Heavy-chain and light-chain mutations against an AraC/XylS-type helix-turn-helix domain

Target, an HTH araC/xylS-type domain-containing protein from Bacteroidales: MSTKQLYRKIKQYLGITPVEFIRQIRLRKAAQLLEQKKFTVSEVMYMVGFSSPGYFSKCFATQFGCTPRSFLERPEC
Starting antibody, heavy-chain and light-chain variable domains: VH: QVQLEQSGAEVKKPGSSVKVSCKASGPTFDDYWTSWVRQAPGQGLEWMGRIMPSLGALNYAQKFQGRVTFTADKSTATSYMELRSLKSEDTAVYYCARADDYSRRNAMDVWGLGTTVTVSS VL: DIVMTQSPLSLPVIPGEPASISCRSSQSLGSPFFGQSLDWYLQKPGQSPQLLIYLVSNRASGVPDRFSGSGSGTDFTLTISRVEAEDVGVYYCLQLRGYGPGTFGGGTKLEIK

This is the structural model for those sequences.
């Protein structure tokens, strides 16, 4: 299966690009790490591959309905 | 409790655009969503999307993707919904809504009174 | 998009009797990290909608305890243990799960017989 065929199948099945799919996986991992209450928001951000706090918070809120700091306080966004 | 004041009623021609404002006043919290919901005459509620003004985070309903834009001006506590390429089917009351309390931060427990937009030729 | 199917469309009731409104989602609303984002709204005649229940079962501020929400996965219920005249209006469920768009149910009109 070509890279282009894989891209098309992910978009067709999930309705998102492979980049968006990977980002969603990273953000789910971020939620897992935050839930452990062992790490700061900044530490989790770097652990899951983000380097911009604003972008991380924006993407997290877009996906989960709250910021990483808000999730750390009350996971039921 | 936060209060939401919406801009006045509008009458528009097909093909034009409308921009509805929603100004918040009173006590509030950071990282709130401003949601937009419309209701055509005699019909149910239709979720259009939402914006988090603090971060510019956006969720659009697929039906409106590409035709609606949400913006916010934090300095005036005002959010905006602009709907382009208006059709007669866009005739509706447009509501803004948001949470009043952090524990309900994804819910809509405070609503504006609505802005009637009429699209007619 | 997640489709929300409400039933019944119309619900005539006698004051003092219980009422129950069903909402079914086309996909499970469950999440391993987040609550189920299923809310209930009431729109009384001539008014803006008002929040009744959030996250399946939590009553919003000022909502009487005769209103309760229940359910999980794809099946959710709003129950009014004893209907009063002020409860007339149209009831809507809303799902707002994660990065998917929010979706309202079609509405249930509650009216007095």
């Amino acid at each position: 299966m070509s890279t282009k065929q894989l891209y098309r199948k992910i978009k067709q099945y999930l309705g998102i690009t492979p980049v968006e799919f990977i980002r969603q996986i990273r953000l789910r991992k971020a939620a897992q790490l935050l839930e452990q209450k062992k790490f700061t928001v900044s530490e989790v951000m770097y652990m899951v591959g983000f380097s911009s706090p604003g972008y991380f918070s924006k993407c997290f809120a877009t996906q989960f309905g709250c910021t990483p700091r808000s999730f750390l306080e009350r996971p039921e966004c | 409790q936060v209060q939401l004041e919406q801009s006045g009623a509008e009458v528009k021609k097909p093909g034009s655009s409308v921009k509805v404002s929603c100004k918040a006043s009173g006590p509030t919290f950071d990282d709130y969503w401003t949601s937009w919901v419309r209701q055509a005459p005699g019909q149910g509620l239709e979720w259009m999307g939402r914006i988090m003004p603090s971060l510019g985070a956006l969720n659009y309903a697929q039906k409106f993707q590409g035709r609606v834009t949400f913006t916010a001006d934090k300095s005036t506590a005002t959010s905006y919904m602009e709907l382009r390429s208006l059709k007669s089917e866009d005739t509706a009351v447009y509501y803004c809504a948001r949470a009043d309390d952090y524990s309900r931060r994804n819910a809509m427990d405070v609503w504006g009174l609505g802005t009637t937009v009429t699209v007619s030729s | 998009d997640i489709v929300m199917t409400q039933s019944p469309l119309s619900l005539p009731v006698i004051p003092g009797e219980p009422a129950s409104i069903s909402c079914r989602s086309s996909q499970s609303l469950g999440s391993p990290f987040f609550g189920q984002s299923l809310d209930w709204y009431l729109q009384k005649p001539g008014q803006s909608p008002q929040l009744l229940i959030y996250l399946v079962s939590n009553r919003a501020s000022g909502v009487p305890d005769r209103f309760s929400g229940s359910g999980s996965g794809t099946d959710f219920t709003l129950t009014i243990s004893r209907v009063e005249a002020e409860d007339v209006g149209v009831y809507y469920c809303l799902q707002l799960r994660g990065y998917g768009p929010g979706t309202f149910g079609g509405g249930t009109k509650l009216e007095i017989k």

Domains of this family are best known as the DNA-binding parts of bacterial transcription regulators. Everything below comes from computation: the structures are models, each effect on binding is a model's prediction, and nothing was tested at the bench. Residues are numbered sequentially along each chain.

The modelled site combines helix surface with loops. Target residues S57, K58, A61, T62 and F64 lie on one helix, which runs into a loop at G65, C66 and T67. Q32, S70 and F71 add more helix surface, and R74 and C77 belong to the loop at the end of the chain. In the starting design, heavy-chain W33 sat against A61 and G65 and hydrogen-bonded to the G65 backbone, M52 covered A61, and L55 covered S57 and K58. Heavy-chain N59 and N106 bonded to the backbones of T62 and G65. On the light chain, F33 met Q32, while F34 nestled among F64, F71 and C77.

The first variant joined two heavy-chain mutations, D31V in CDR-H1 and A57V in CDR-H2, and was predicted to bind far worse than the starting design. D31 had rested against T67, and A57 had lightly touched K58, A61 and T62. With both valines in place, the model found no placement it trusted. Valine is greasier than aspartate and bulkier than alanine, so either change may have hurt; the pair cannot be separated. The starting design remained the current lead.

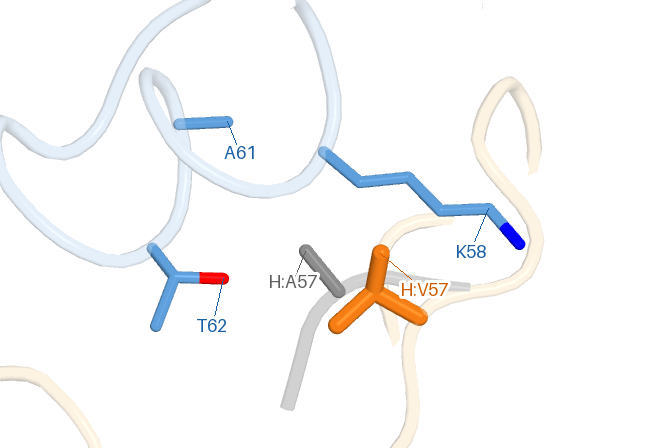
Heavy-chain A57V near target residues K58, A61 and T62, with the old side chain in gray, the new one in orange and the target's residues in blue. Only one of the repeated predictions is pictured each time, with dashes for its possible hydrogen bonds; a bond that most other predictions lack is treated as absent in the text.

Heavy-chain A57Y, tried alone, was computed to be strongly unfavorable. Alanine's light contacts with K58, A61 and T62 gave way to an interface the model could not place reliably. The likely reason is size: a large aromatic ring had to fit where a very small side chain had been. The current lead was unchanged.

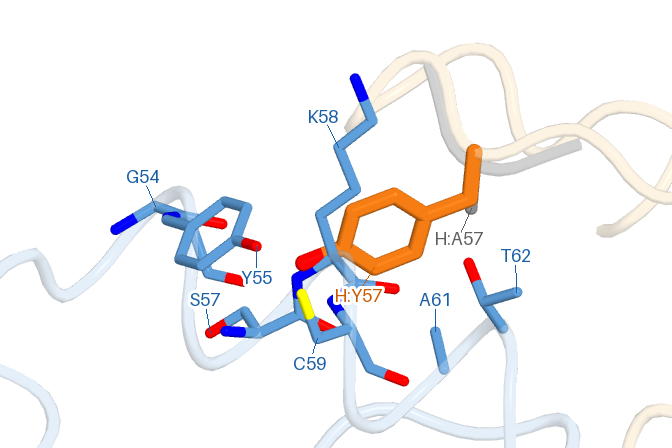
Heavy-chain A57Y laid onto the earlier design's pose, with target residues including K58, A61 and T62.

Heavy-chain W33S, in CDR-H1, ranked far worse. Tryptophan had covered A61 and G65 and bonded to the G65 backbone; with serine, no dependable pose emerged. Serine is probably too small to replace that broad aromatic surface. The lead stayed as it was.

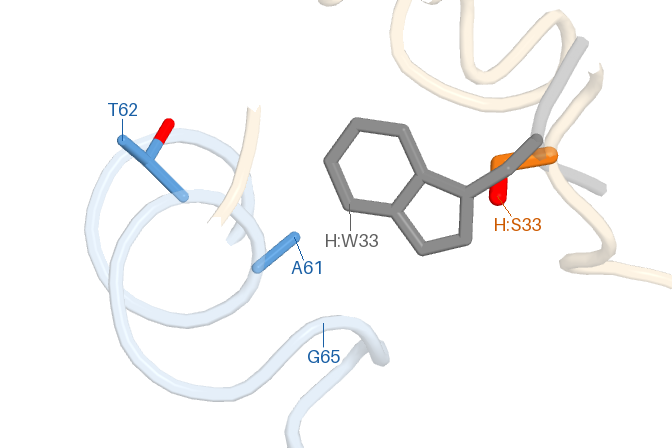
Heavy-chain W33S with target residues A61, T62 and G65.

The next variant paired heavy-chain L55D in CDR-H2 with N106V in CDR-H3, and it was predicted to bind far worse. L55 had lain over S57 and K58, while N106 had contacted G65 and bonded to its backbone. Aspartate gives up leucine's greasy surface, and valine cannot make asparagine's side-chain hydrogen bond. Either loss could matter, but the pair doesn't show which did. The variant was dropped.

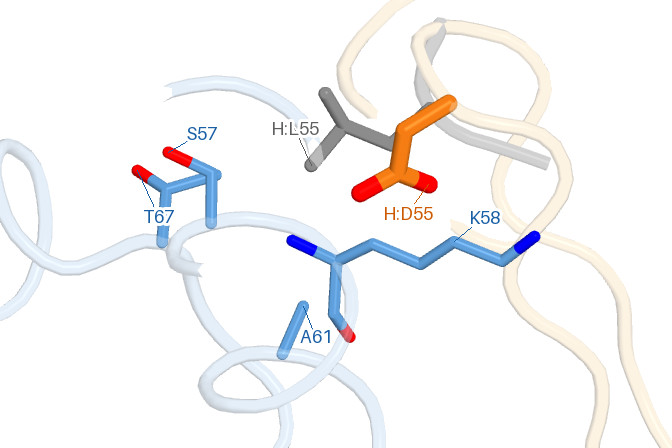
Heavy-chain L55D laid onto the earlier design's pose, with target residues S57, K58, A61 and T67.

Heavy-chain S103N and N106D, both in CDR-H3, were then made together and computed to be strongly unfavorable. S103 had only brushed R74, whereas N106 held the G65 backbone, and the model lost confidence in the whole arrangement. Aspartate is close to asparagine in size but carries a negative charge, which may not suit this spot, though S103N could have contributed. The lead did not change.

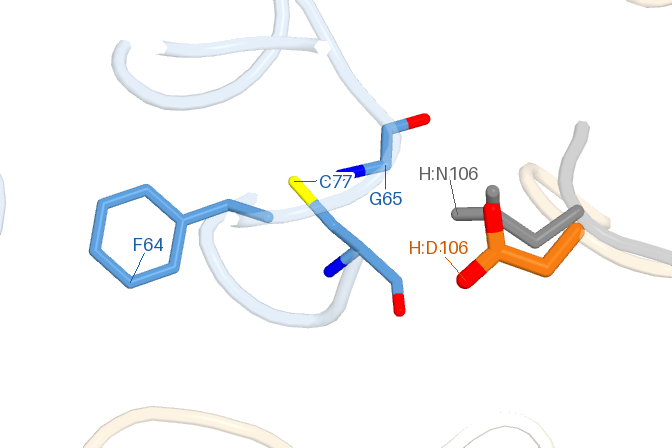
Heavy-chain N106D laid onto the earlier design's pose, with target residues F64, G65 and C77.

Heavy-chain M52S, in CDR-H2, ranked far worse. Methionine had sat against A61, and with serine the predicted interface was no longer reliable. A small polar side chain probably gives too little greasy contact against alanine. The starting design still led.

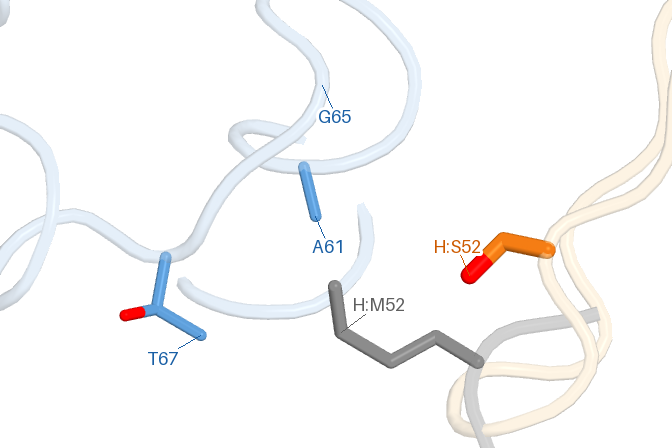
Heavy-chain M52S with target residues A61, G65 and T67.

Heavy-chain G56A in CDR-H2 and light-chain G98R in CDR-L3 came next as a pair, predicted to bind worse. The heavy-chain glycine had lightly touched K58, and the light-chain one T62 and Q63; the variant had no trustworthy pose. Both mutations add bulk where there had been none, a plausible cost that can't be assigned to one or the other. Neither was kept.

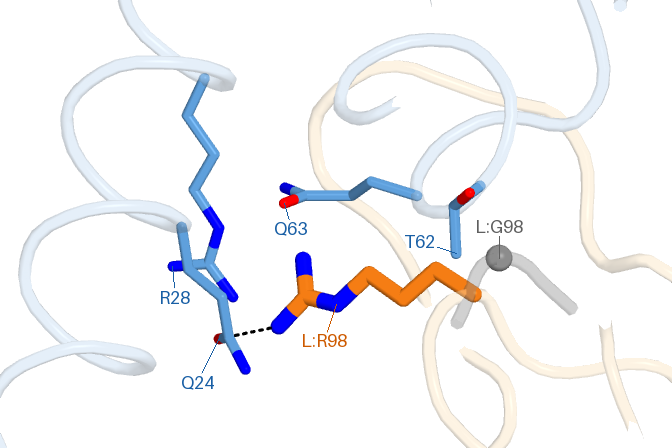
Light-chain G98R with target residues Q24, R28, T62 and Q63.

Heavy-chain D31N, in CDR-H1, was predicted to bind better. Asparagine is nearly the same size as aspartate but uncharged, and it rested against T67 just as aspartate had. The listed contacts therefore don't explain the gain. This variant became the current lead, so N31 was carried forward.

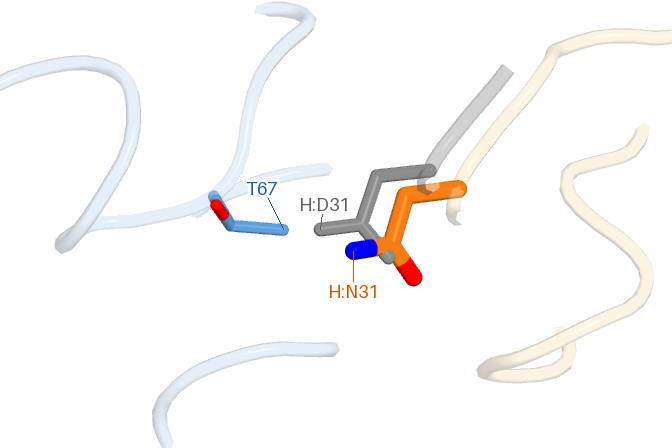
Heavy-chain D31N beside target residue T67.

Heavy-chain Y102S, in CDR-H3, was computed to be unfavorable in this lead. Tyrosine had touched and hydrogen-bonded to S70, while serine only grazed R74. The modelled pose also shifted: N31 lost T67, N59 lost its bond to the T62 backbone, and light-chain F33 left A31 for F21, Q24 and I25. Serine was probably too short to keep the S70 contact. The N31 design stayed in the lead.

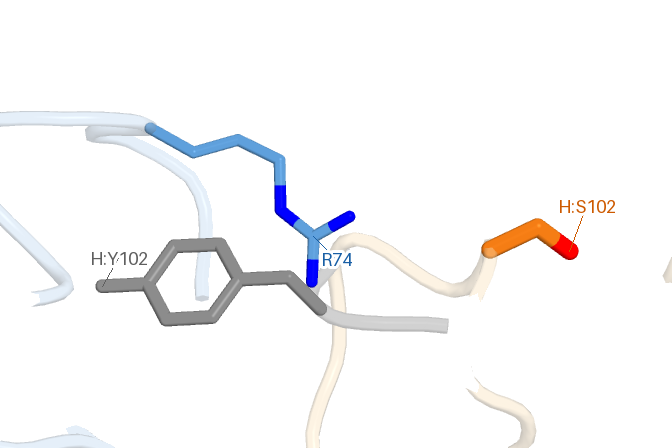
Heavy-chain Y102S, with the old binder laid onto the new pose, and target residue R74.

The following variant combined heavy-chain N31E with light-chain G100P in CDR-L3, and it ranked better. Glutamate kept the contact with T67 and added hydrogen bonds to T67 and S70, perhaps because its side chain is longer than asparagine's. Light-chain residue 100 had no steady target contact before or after. Heavy-chain R105 was also no longer close to the like-charged R74. The new bonds favor E31 as an explanation, but the pair was never split. Both mutations entered the current lead.

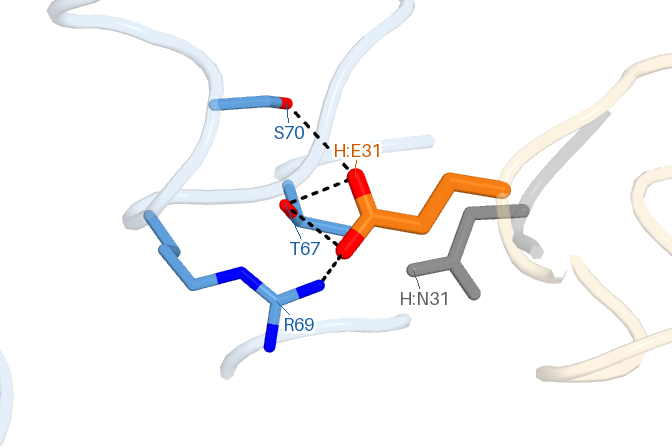
Heavy-chain N31E with target residues T67, R69 and S70.

Heavy-chain W33L was predicted to bind worse than this new lead. Leucine still met G65 but lost A61 and the bond to the G65 backbone. Nearby, L55 lost K58 and N106 lost its own bond to G65, while M52 gained C66. Leucine is greasy, but it is smaller than tryptophan and cannot hydrogen-bond through its side chain, which may account for the drop. W33 was retained.

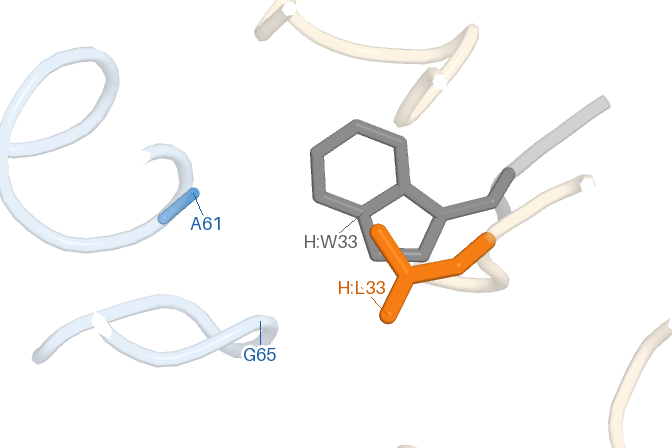
Heavy-chain W33L with target residues A61 and G65.

Heavy-chain L55Y was computed to be strongly unfavorable. Leucine had covered S57 and K58; with tyrosine, the model could not settle on an interface. Tyrosine's polar hydroxyl may fit poorly where a purely greasy side chain had been. The lead kept L55.

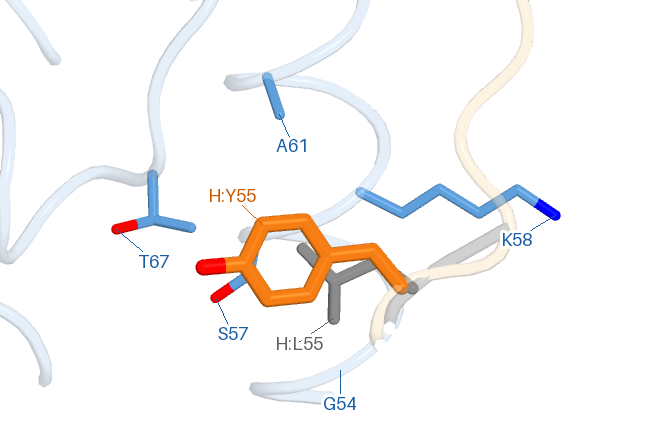
Heavy-chain L55Y laid onto the earlier design's pose, with target residues G54, S57, K58, A61 and T67.

Heavy-chain R50I, in CDR-H2, ranked far worse. Arginine had only lightly touched G65, yet the predicted pose became unreliable without it. Swapping a positive charge for a greasy side chain may be to blame, but so slight a contact does not explain so large a loss. R50 stayed.

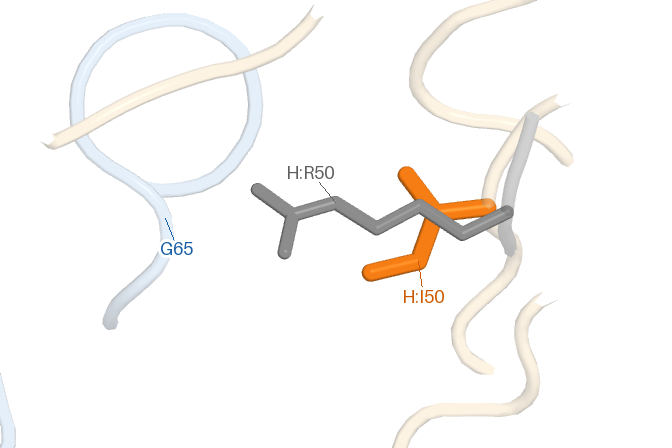
Heavy-chain R50I laid onto the earlier design's pose, with target residue G65.

Heavy-chain L55F was predicted to bind about as well as the current lead. Phenylalanine held S57 and K58 and reached G54 and T67 too, while N106 gained contact with C77. Greasy character seems to be what this position needs, and the wider contact brought no predicted gain. The mutation was not carried forward.

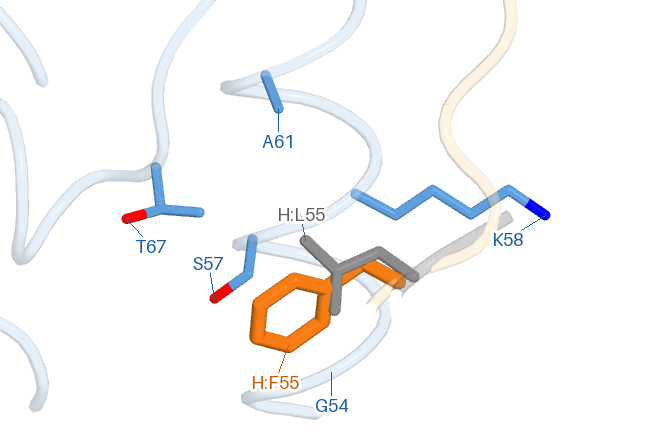
Heavy-chain L55F with target residues G54, S57, K58, A61 and T67.

Light-chain F34N, in CDR-L1, came out roughly level with the lead. Phenylalanine's contacts with F64, F71 and C77 were exchanged for a hydrogen bond to the F64 backbone. Light-chain F33 picked up R28 and F64, though heavy-chain R105 moved back near the like-charged R74. The new polar bond may have offset the lost aromatic surface. The lead kept F34.

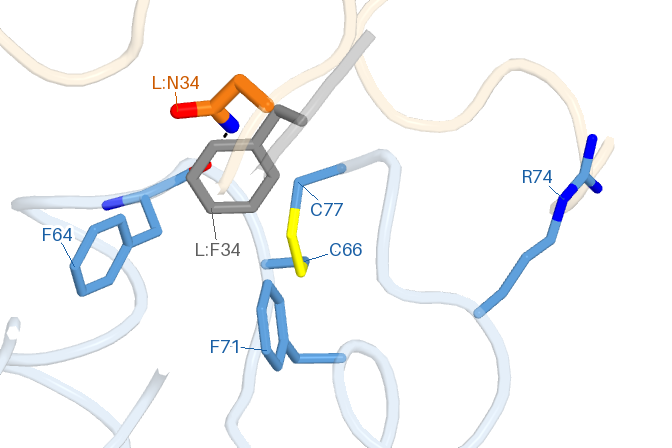
Light-chain F34N with target residues F64, C66, F71, R74 and C77.

Heavy-chain Y102I and R105G, both in CDR-H3, were combined next, and the variant ranked far worse. In this lead Y102 only skimmed S70, while R105 formed a salt bridge with E76. Isoleucine moved onto R74, glycine made no steady contact, and light-chain F33 lost A31. Losing the charge pairing is a reasonable suspect, but the two mutations were not separated. Neither was kept.

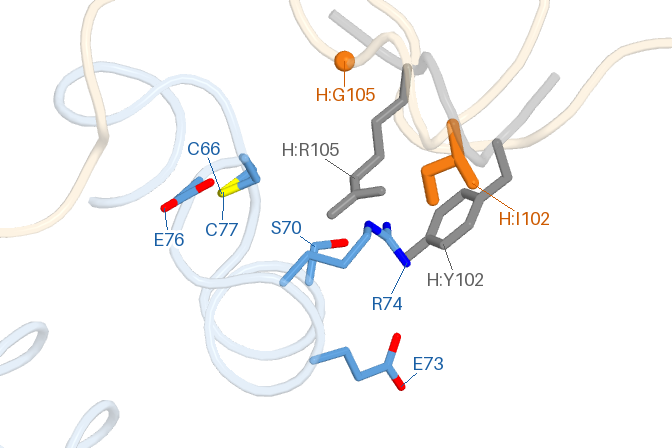
Heavy-chain Y102I and R105G with target residues C66, S70, E73, R74, E76 and C77.

Heavy-chain Y102S was then made again, this time in the lead carrying E31 and light-chain P100, and it was predicted to bind better. Tyrosine had only a faint contact with S70 here, and serine had an equally faint one with R74. With no hydrogen bond from Y102 left to lose, the smaller side chain may simply have cost less than before; the contacts don't show where the gain came from. S102 joined the current lead.

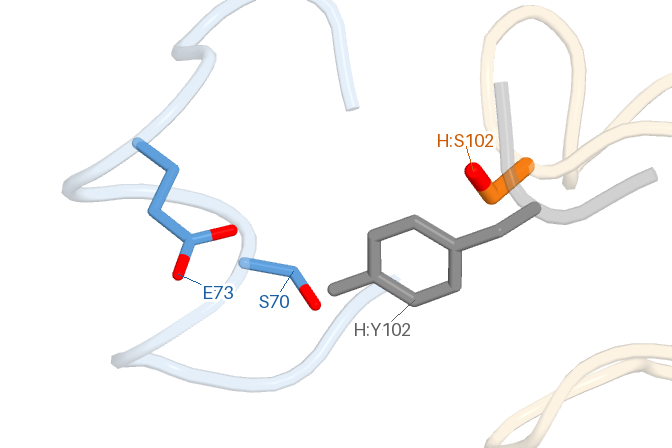
Heavy-chain Y102S with target residues S70 and E73.

Heavy-chain G56W was computed to be strongly unfavorable. Tryptophan touched K58 as lightly as glycine had, but the modelled pose shifted. E31 lost its contact and hydrogen bond with T67, and N59 lost the T62 backbone. New contacts, including a bond from R50 to the T62 backbone, did not make up for this in the prediction. Tryptophan's bulk probably forced the shift. The lead kept G56.

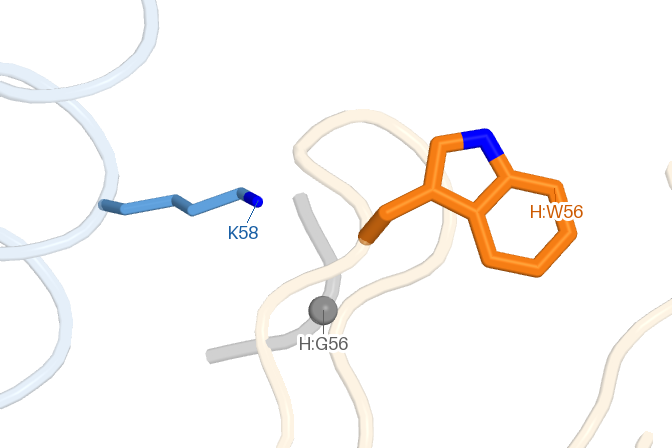
Heavy-chain G56W with target residue K58.

The best design overall was therefore the starting antibody with heavy-chain D31E and Y102S and light-chain G100P. It was predicted to bind far better than the starting design, with a confidently modelled interface.

Final antibody, heavy-chain and light-chain variable domains: VH: QVQLEQSGAEVKKPGSSVKVSCKASGPTFDEYWTSWVRQAPGQGLEWMGRIMPSLGALNYAQKFQGRVTFTADKSTATSYMELRSLKSEDTAVYYCARADDSSRRNAMDVWGLGTTVTVSS VL: DIVMTQSPLSLPVIPGEPASISCRSSQSLGSPFFGQSLDWYLQKPGQSPQLLIYLVSNRASGVPDRFSGSGSGTDFTLTISRVEAEDVGVYYCLQLRGYPPGTFGGGTKLEIK

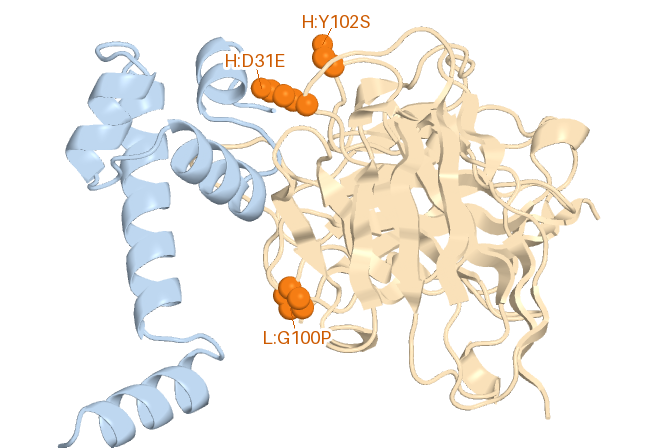
The whole final complex, with the target in pale blue, the binder in pale orange and the side chains that differ from the start as orange spheres.

For this target, the predictions favor a heavy chain that lays greasy surface on the helix around S57, K58 and A61 and places hydrogen bonds at its end. Position 33 wants tryptophan: leucine was predicted to be worse and serine far worse. Position 52 favors methionine over serine. Position 55 accepts leucine or phenylalanine but not tyrosine, and aspartate fared badly in a pair. Position 31 favors a side chain that can reach T67 and S70, as glutamate does, although its gain arrived together with light-chain G100P.

Small residues suit heavy-chain positions 56 and 57, where tryptophan and tyrosine, respectively, were strongly disfavored. R50 is worth keeping even though its contacts don't say why. N106 bonds to the G65 backbone and is best left alone, though it was changed only in pairs. N59 makes a similar bond to T62 but was never mutated. Position 102 depends on its surroundings: serine was unfavorable beside N31 and favorable once E31 and light-chain P100 were present.

On the light chain, F33 lies against R28, A31, Q32 and F71 in the final model, and R97 bonds to the backbones of F64 and E76; neither was tested. Position 34 tolerates either an aromatic ring or an asparagine that can bond to F64. The things to avoid are bulk at heavy-chain positions 56 and 57, small polar replacements for W33 and M52, and the assumption that a mutation rejected in one lead will fail in the next.